# Binding a strand edge on an acireductone dioxygenase

The edge of a beta sheet poses a mixed chemical problem. Its backbone offers hydrogen bonds with strict geometry, while its side chains set greasy patches beside charged groups. A binder has to displace water from this surface without stranding polar atoms. Our target is probable inactive acireductone dioxygenase 2 from Caenorhabditis briggsae. Every structure and binding effect here is inferred by computation, not observed in an experiment.

The target sequence: MQIWHMEPFPCGDRRLPHHVFPPKKITTTQLGALAGVQYYKVDLEDTASMKKRLSAVKTEKNVTFTDVFTVSETMLDFDDKMEQFYEAQTQKEDVISLVVEGTCYYDVEPEDDSWIRVQLEKGDLIVIPKGLSHRFTTTPQNFVKIQRFFSRKVEGTQG

The starting minibinder, of 71 residues: SDYTDRIFELMERIQNRFGISVRLRWDEDGDLGPEVNDASKLSPEEKEELEKELEELRELIRKQKEEEENQ

Initially, binder Leu24 and Trp26 make backbone hydrogen bonds with target Thr66 and Thr64, while the binder's first helix lies across target Val68. We compare each variant with the working design, meaning the best so far, and edited positions always belong to the binder.

## The paired strand and the helix beside it

We begin with phenylalanine 8 to aspartate, glutamate 12 to phenylalanine, valine 22 to asparagine and tryptophan 26 to asparagine. Together they are predicted to impair binding severely. Binder Phe8 originally covers target Val68 and Val100, and Trp26 lies along the target strand. The variant cannot be placed reliably, plausibly because both hydrophobic side chains become small and polar.

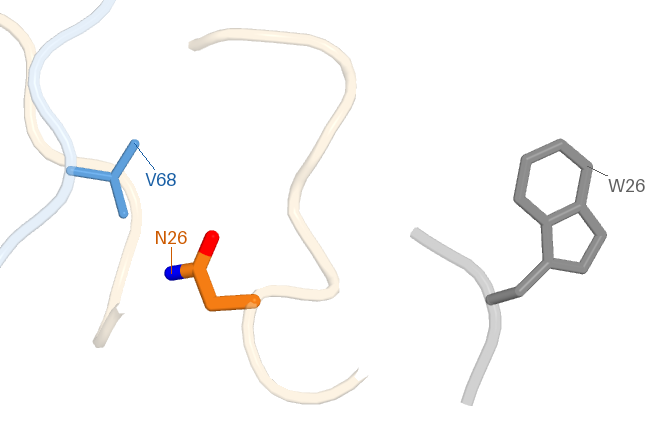
Tryptophan 26 to asparagine near target Val68, with the old binder laid onto the new pose, the old side chain gray, the new one orange and the target blue. Dashes in these pictures mark polar contacts in a single prediction; the description keeps to bonds found in a majority of the models.

Changing phenylalanine 8 to leucine and arginine 25 to leucine is predicted to weaken binding. Binder Leu8 keeps target Val68 and Gln147 but loses Val100, while Leu25 still meets target Phe65. Either edit could be responsible.

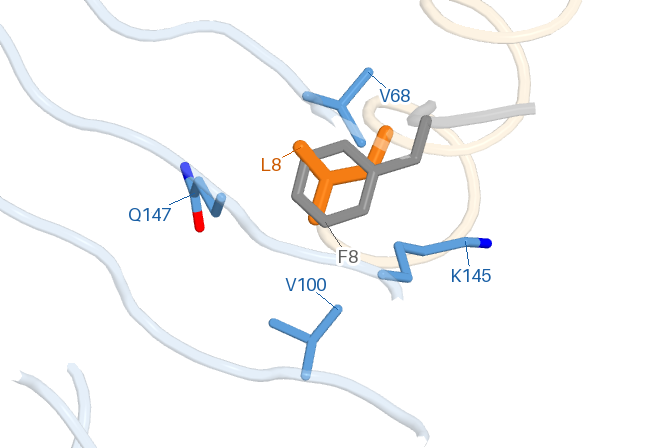
Phenylalanine 8 to leucine, with target Val68, Val100, Lys145 and Gln147.

Now take aspartate 2 to asparagine, glutamate 9 to aspartate, valine 22 to lysine and glutamate 35 to valine. The calculation strongly disfavors this variant. Binder Asp9 gains a salt bridge to target Lys145, but the whole binder sits differently, and its residue 22 grazes target Gly156 and Gln158 instead of Asp67. An attractive contact need not mean a better interface.

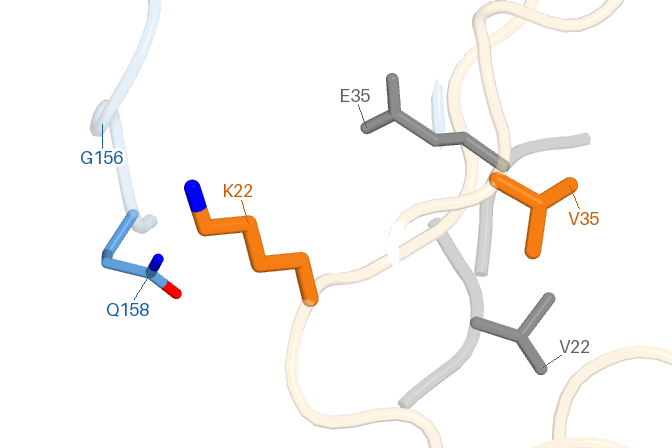
Valine 22 to lysine and glutamate 35 to valine, with target Gly156 and Gln158 and the old binder overlaid on the new pose.

Phenylalanine 8 to serine, arginine 25 to phenylalanine, tryptophan 26 to serine and glutamate 68 to tyrosine are predicted to weaken binding greatly. No dependable arrangement emerges. The serines probably cannot cover the surfaces around target Val100 and Val63 as the old rings do, though no edit is isolated.

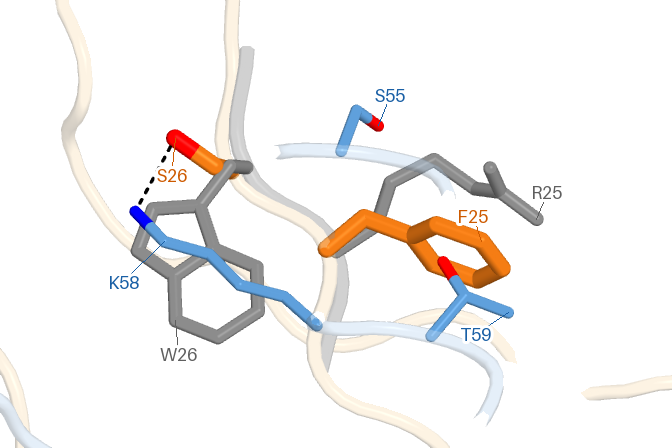
Tryptophan 26 to serine and arginine 25 to phenylalanine, with target Ser55, Lys58 and Thr59 and the old binder overlaid on the new pose.

## The amino end of the first helix

Aspartate 2 to asparagine, alone, leaves predicted binding essentially unchanged. Neither residue holds a lasting contact with the target, and we keep the starting design.

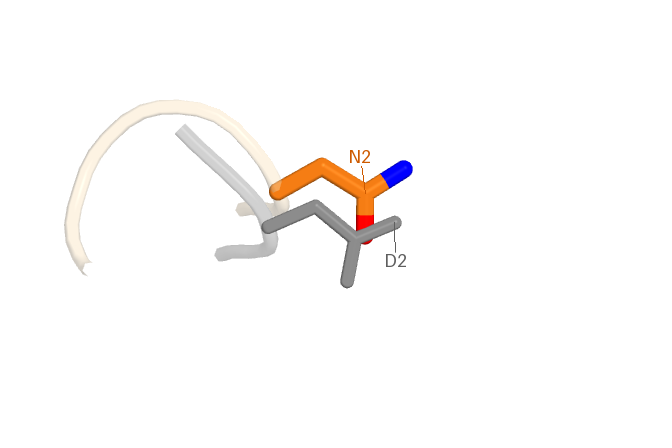
Aspartate 2 to asparagine, with no target residue close enough to draw.

Threonine 4 to histidine is predicted to improve binding slightly. Neither side chain consistently reaches the target, so the contacts do not explain the gain. His4 enters the working design.

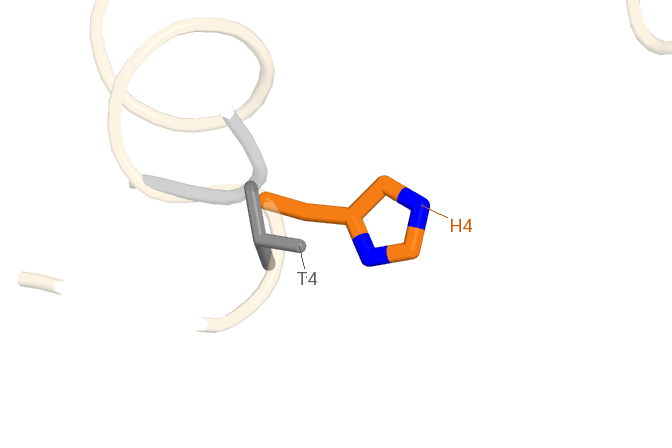
Threonine 4 to histidine, with no target residue in range.

Next door, tyrosine 3 to glutamate is slightly disfavored by the calculation. In the current working design, Tyr3 rests against target Leu44, Met50, Leu54 and Val100 and hydrogen bonds to target Gln147. Glutamate keeps none of this. A carboxylate presumably suits that greasy patch poorly, although the penalty is small for so much lost contact.

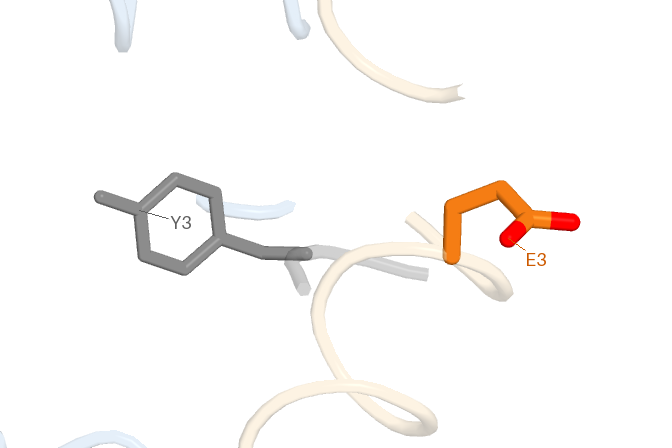
Tyrosine 3 to glutamate, with the old binder overlaid on the new pose and no target residue near enough to show.

## The surfaces around target Phe65 and Val100

Consider aspartate 2 to lysine, tyrosine 3 to valine, arginine 25 to tyrosine and tryptophan 26 to phenylalanine. This set is predicted to impair binding greatly, and the binder's placement becomes uncertain. Shrinking binder Tyr3 and Trp26 may loosen separate patches around target Met50 and Phe65, but we cannot apportion the blame.

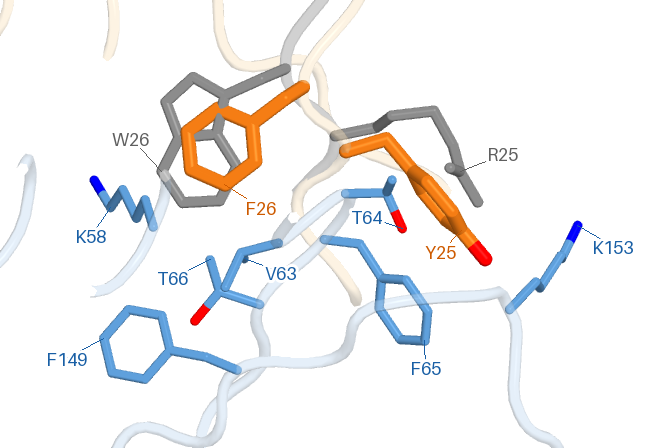
Tryptophan 26 to phenylalanine and arginine 25 to tyrosine, with target Lys58, Val63 through Thr66, Phe149 and Lys153.

Phenylalanine 8 to leucine with valine 22 to leucine is predicted to strengthen binding, and both edits are carried forward. This time binder Leu8 keeps target Val100 and Gln147 and gives up Val68, while binder His4 gains a hydrogen bond to target Gln147. Binder Leu22, like the valine, only brushes target Asp67. The helix may be settling more comfortably. Since Leu8 also appears in a disfavored variant, we cannot call it better in itself.

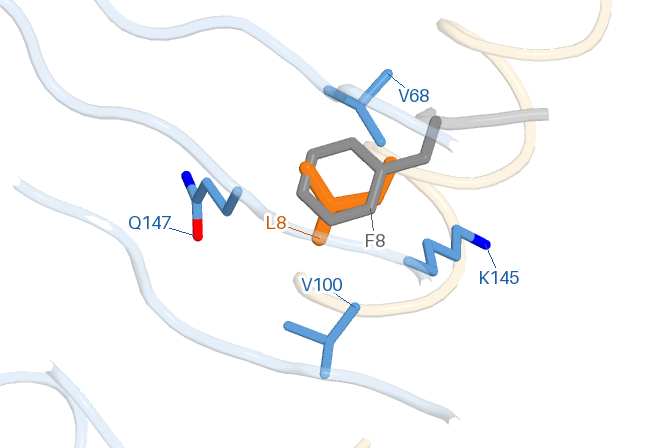
Phenylalanine 8 to leucine among target Val68, Val100, Lys145 and Gln147.

The calculation disfavors arginine 25 to phenylalanine. The ring keeps target Phe65, adds target Lys153 and removes a positive charge from beside target Arg152. All of that sounds helpful, so the contacts leave this result unexplained.

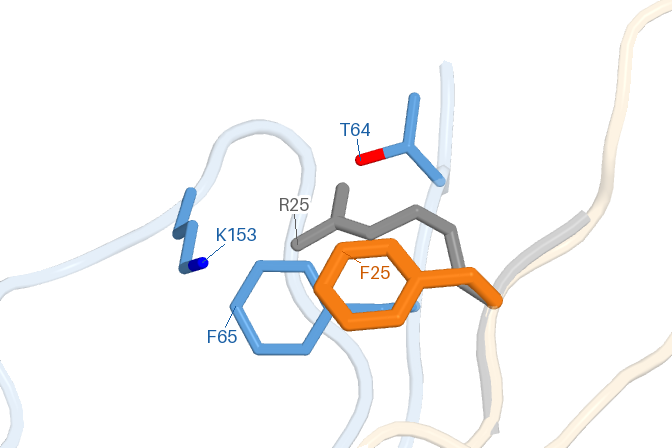
Arginine 25 to phenylalanine, with target Thr64, Phe65 and Lys153.

With arginine 25 to tryptophan and glutamine 64 to lysine, binding is predicted to weaken sharply. The indole reaches beyond target Phe65 to Thr64 and Lys153, but binder Leu24 loses its packing against target Thr66, and binder Trp26 loses target Val63. Binder position 64 has no persistent contact either way. The bulky ring may be gaining surface at its neighbors' expense.

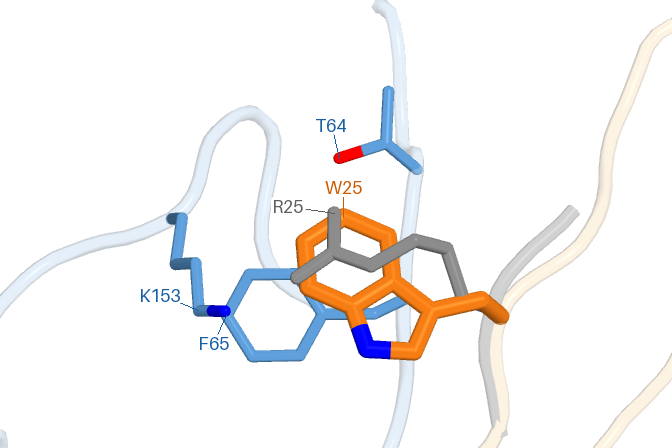
Arginine 25 to tryptophan beside target Thr64, Phe65 and Lys153.

## The helical faces

Aspartate 2 to asparagine, aspartate 5 to leucine, glutamate 9 to aspartate and aspartate 31 to asparagine are slightly favored by the calculation, and all join the working design. Binder positions 2 and 5, previously disengaged, now hydrogen bond to the backbone of target Leu44 and cover target Val100, respectively. Binder Asp9 turns a glancing contact with target Lys145 into a salt bridge, while binder Asn31 stays uninvolved. Each new pairing makes chemical sense, but the credit belongs to the group.

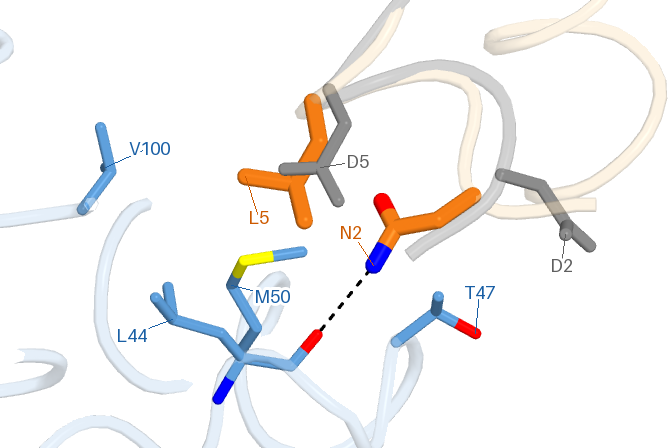
Aspartate 2 to asparagine and aspartate 5 to leucine, with target Leu44, Thr47, Met50 and Val100.

Glutamine 15 to methionine with glutamate 68 to arginine makes little difference to predicted binding. Methionine loses the hydrogen bond to the backbone of target Val68. Binder Arg68 stays against target Lys51 and adds a hydrogen bond through its own backbone. The changes may cancel, and neither edit is kept.

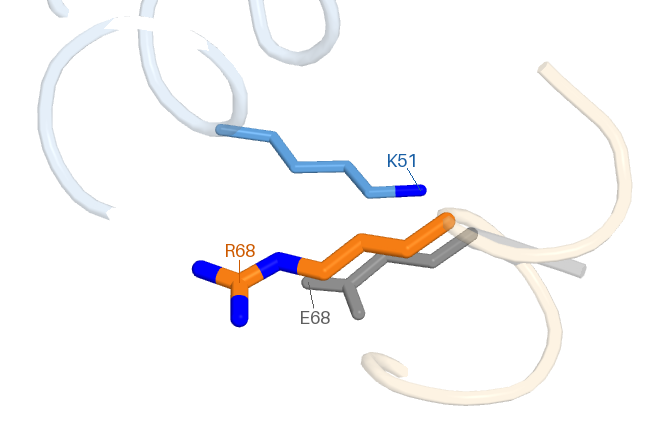
Glutamate 68 to arginine, with target Lys51.

Histidine 4 to tryptophan and glutamate 68 to tryptophan are predicted to impair binding slightly. Binder Trp4 preserves the hydrogen bond to target Gln147 and adds target Leu54, and binder Trp68 reaches target Thr47. However, binder Leu5 trades target Val100 for Leu44, which may offset those additions.

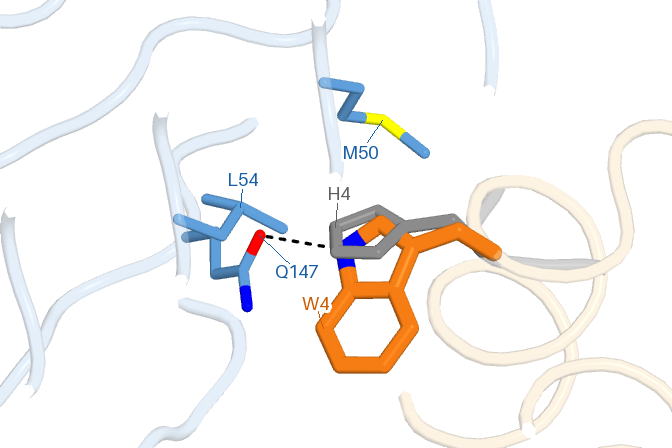
Histidine 4 to tryptophan, with target Met50, Leu54 and Gln147.

## Along the target strand from Val63 to Val68

Leucine 24 to threonine with arginine 25 to tryptophan is heavily disfavored by the calculation. Binder Thr24 keeps the backbone pairing with target Thr66 but replaces leucine's packing with a hydrogen bond, while Trp25 adds target Lys153. Both Trp25 variants thus lose packing at binder position 24, suggesting that it matters.

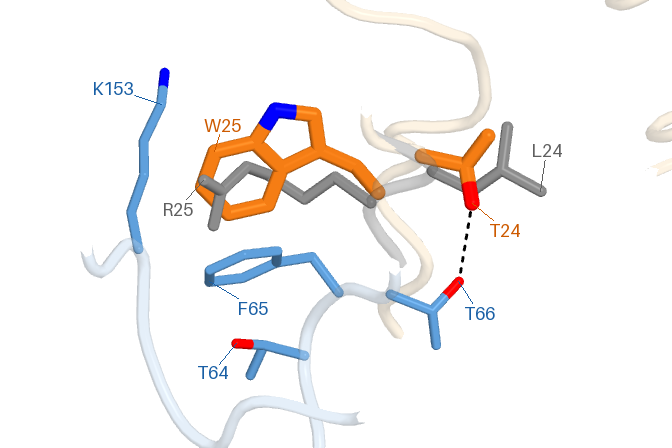
Leucine 24 to threonine and arginine 25 to tryptophan, with target Thr64, Phe65, Thr66 and Lys153.

Now combine aspartate 9 to serine, methionine 11 to tyrosine, tryptophan 26 to glutamine and glutamate 68 to tryptophan. Binding is predicted to weaken greatly. Binder Tyr11 and Trp68 retain the old partners, but Ser9 loses its salt bridge to target Lys145. Binder Gln26 still pairs with target Thr64 yet abandons target Lys58, Val63, Phe65 and Thr66. Backbone pairing alone appears insufficient.

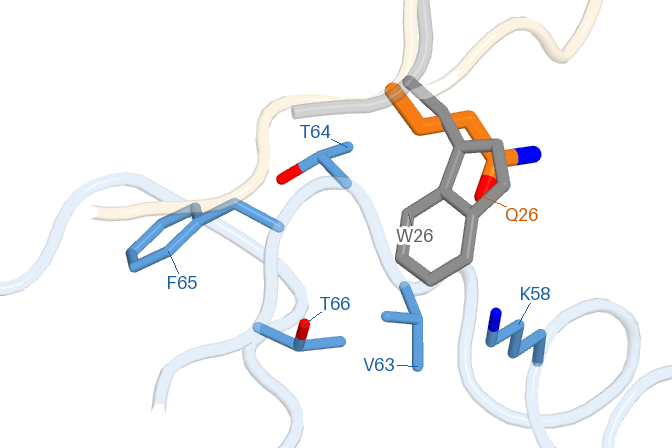
Tryptophan 26 to glutamine, with target Lys58 and Val63 through Thr66.

Methionine 11 to isoleucine with arginine 25 to phenylalanine is about neutral in the calculation, so the working design stands. Binder Ile11 keeps target Val68 but loses Asp67, and binder Phe25 extends from target Phe65 to Thr64 and Arg152. Phenylalanine alone is disfavored in the earlier background, so its cost may depend on context or be offset here.

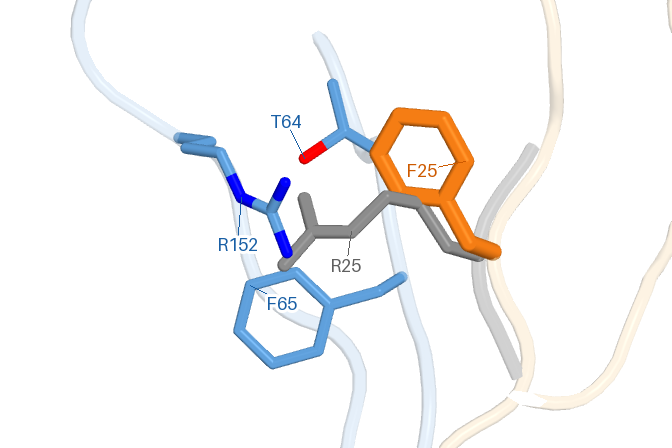
Arginine 25 to phenylalanine, with target Thr64, Phe65 and Arg152.

Histidine 4 to isoleucine, leucine 8 to methionine, glutamine 15 to methionine and tryptophan 26 to tyrosine are predicted to impair binding. Binder Met8 touches more of the target, but Ile4 and Met15 give up hydrogen bonds to target Gln147 and Val68. Binder Tyr26 no longer reaches target Phe65 or Thr66. Extra hydrophobic contact apparently fails to repay these losses.

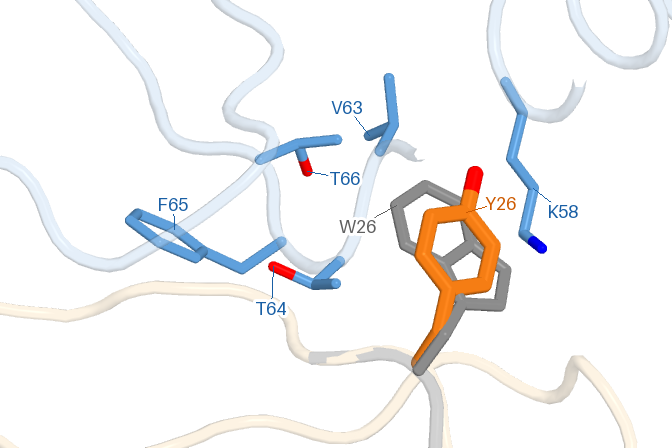
Tryptophan 26 to tyrosine, with target Lys58 and Val63 through Thr66.

## The whole interface

The best design carries threonine 4 to histidine, phenylalanine 8 to leucine, valine 22 to leucine, aspartate 2 to asparagine, aspartate 5 to leucine, glutamate 9 to aspartate and aspartate 31 to asparagine. Together these edits are predicted to strengthen binding greatly over the start.

Its sequence: SNYHLRILDLMERIQNRFGISLRLRWDEDGNLGPEVNDASKLSPEEKEELEKELEELRELIRKQKEEEENQ

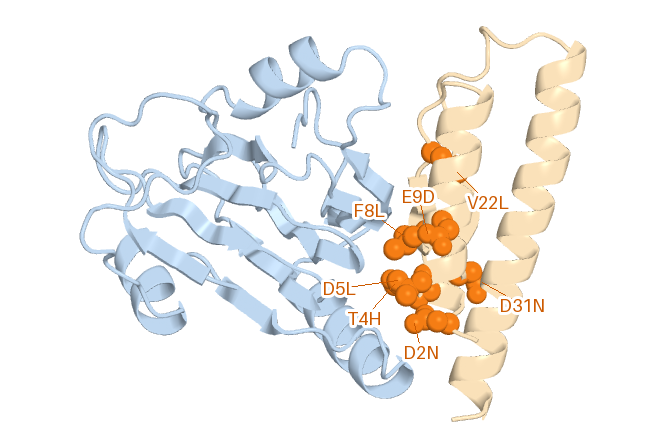
The final complex, with the target pale blue, the binder pale orange and side chains that differ from the start as orange spheres.

So what does this target want? The predictions favor a paired strand supported by side chain packing, with binder Leu24 against target Thr66 and binder Trp26 spanning target Lys58 and Val63 through Thr66. Every variant replacing that tryptophan is disfavored, though always alongside other edits. Between them, binder Arg25 lies against target Phe65, and no variant replacing it comes out ahead.

On the helix, the predictions favor aliphatic side chains, with binder Leu5 and Leu8 over target Val100 and binder Met11 over target Val68. Polar partners surround these: binder Asn2 and Gln15 for the target backbone, binder His4 for target Gln147, and the acidic binder Asp9 and Glu12 for target Lys145.

The predictions argue against small polar residues at binder positions 8 and 26, tryptophan at 25 and, mildly, glutamate at 3. Above all, they caution against gaining a new contact at the price of the strand's existing packing.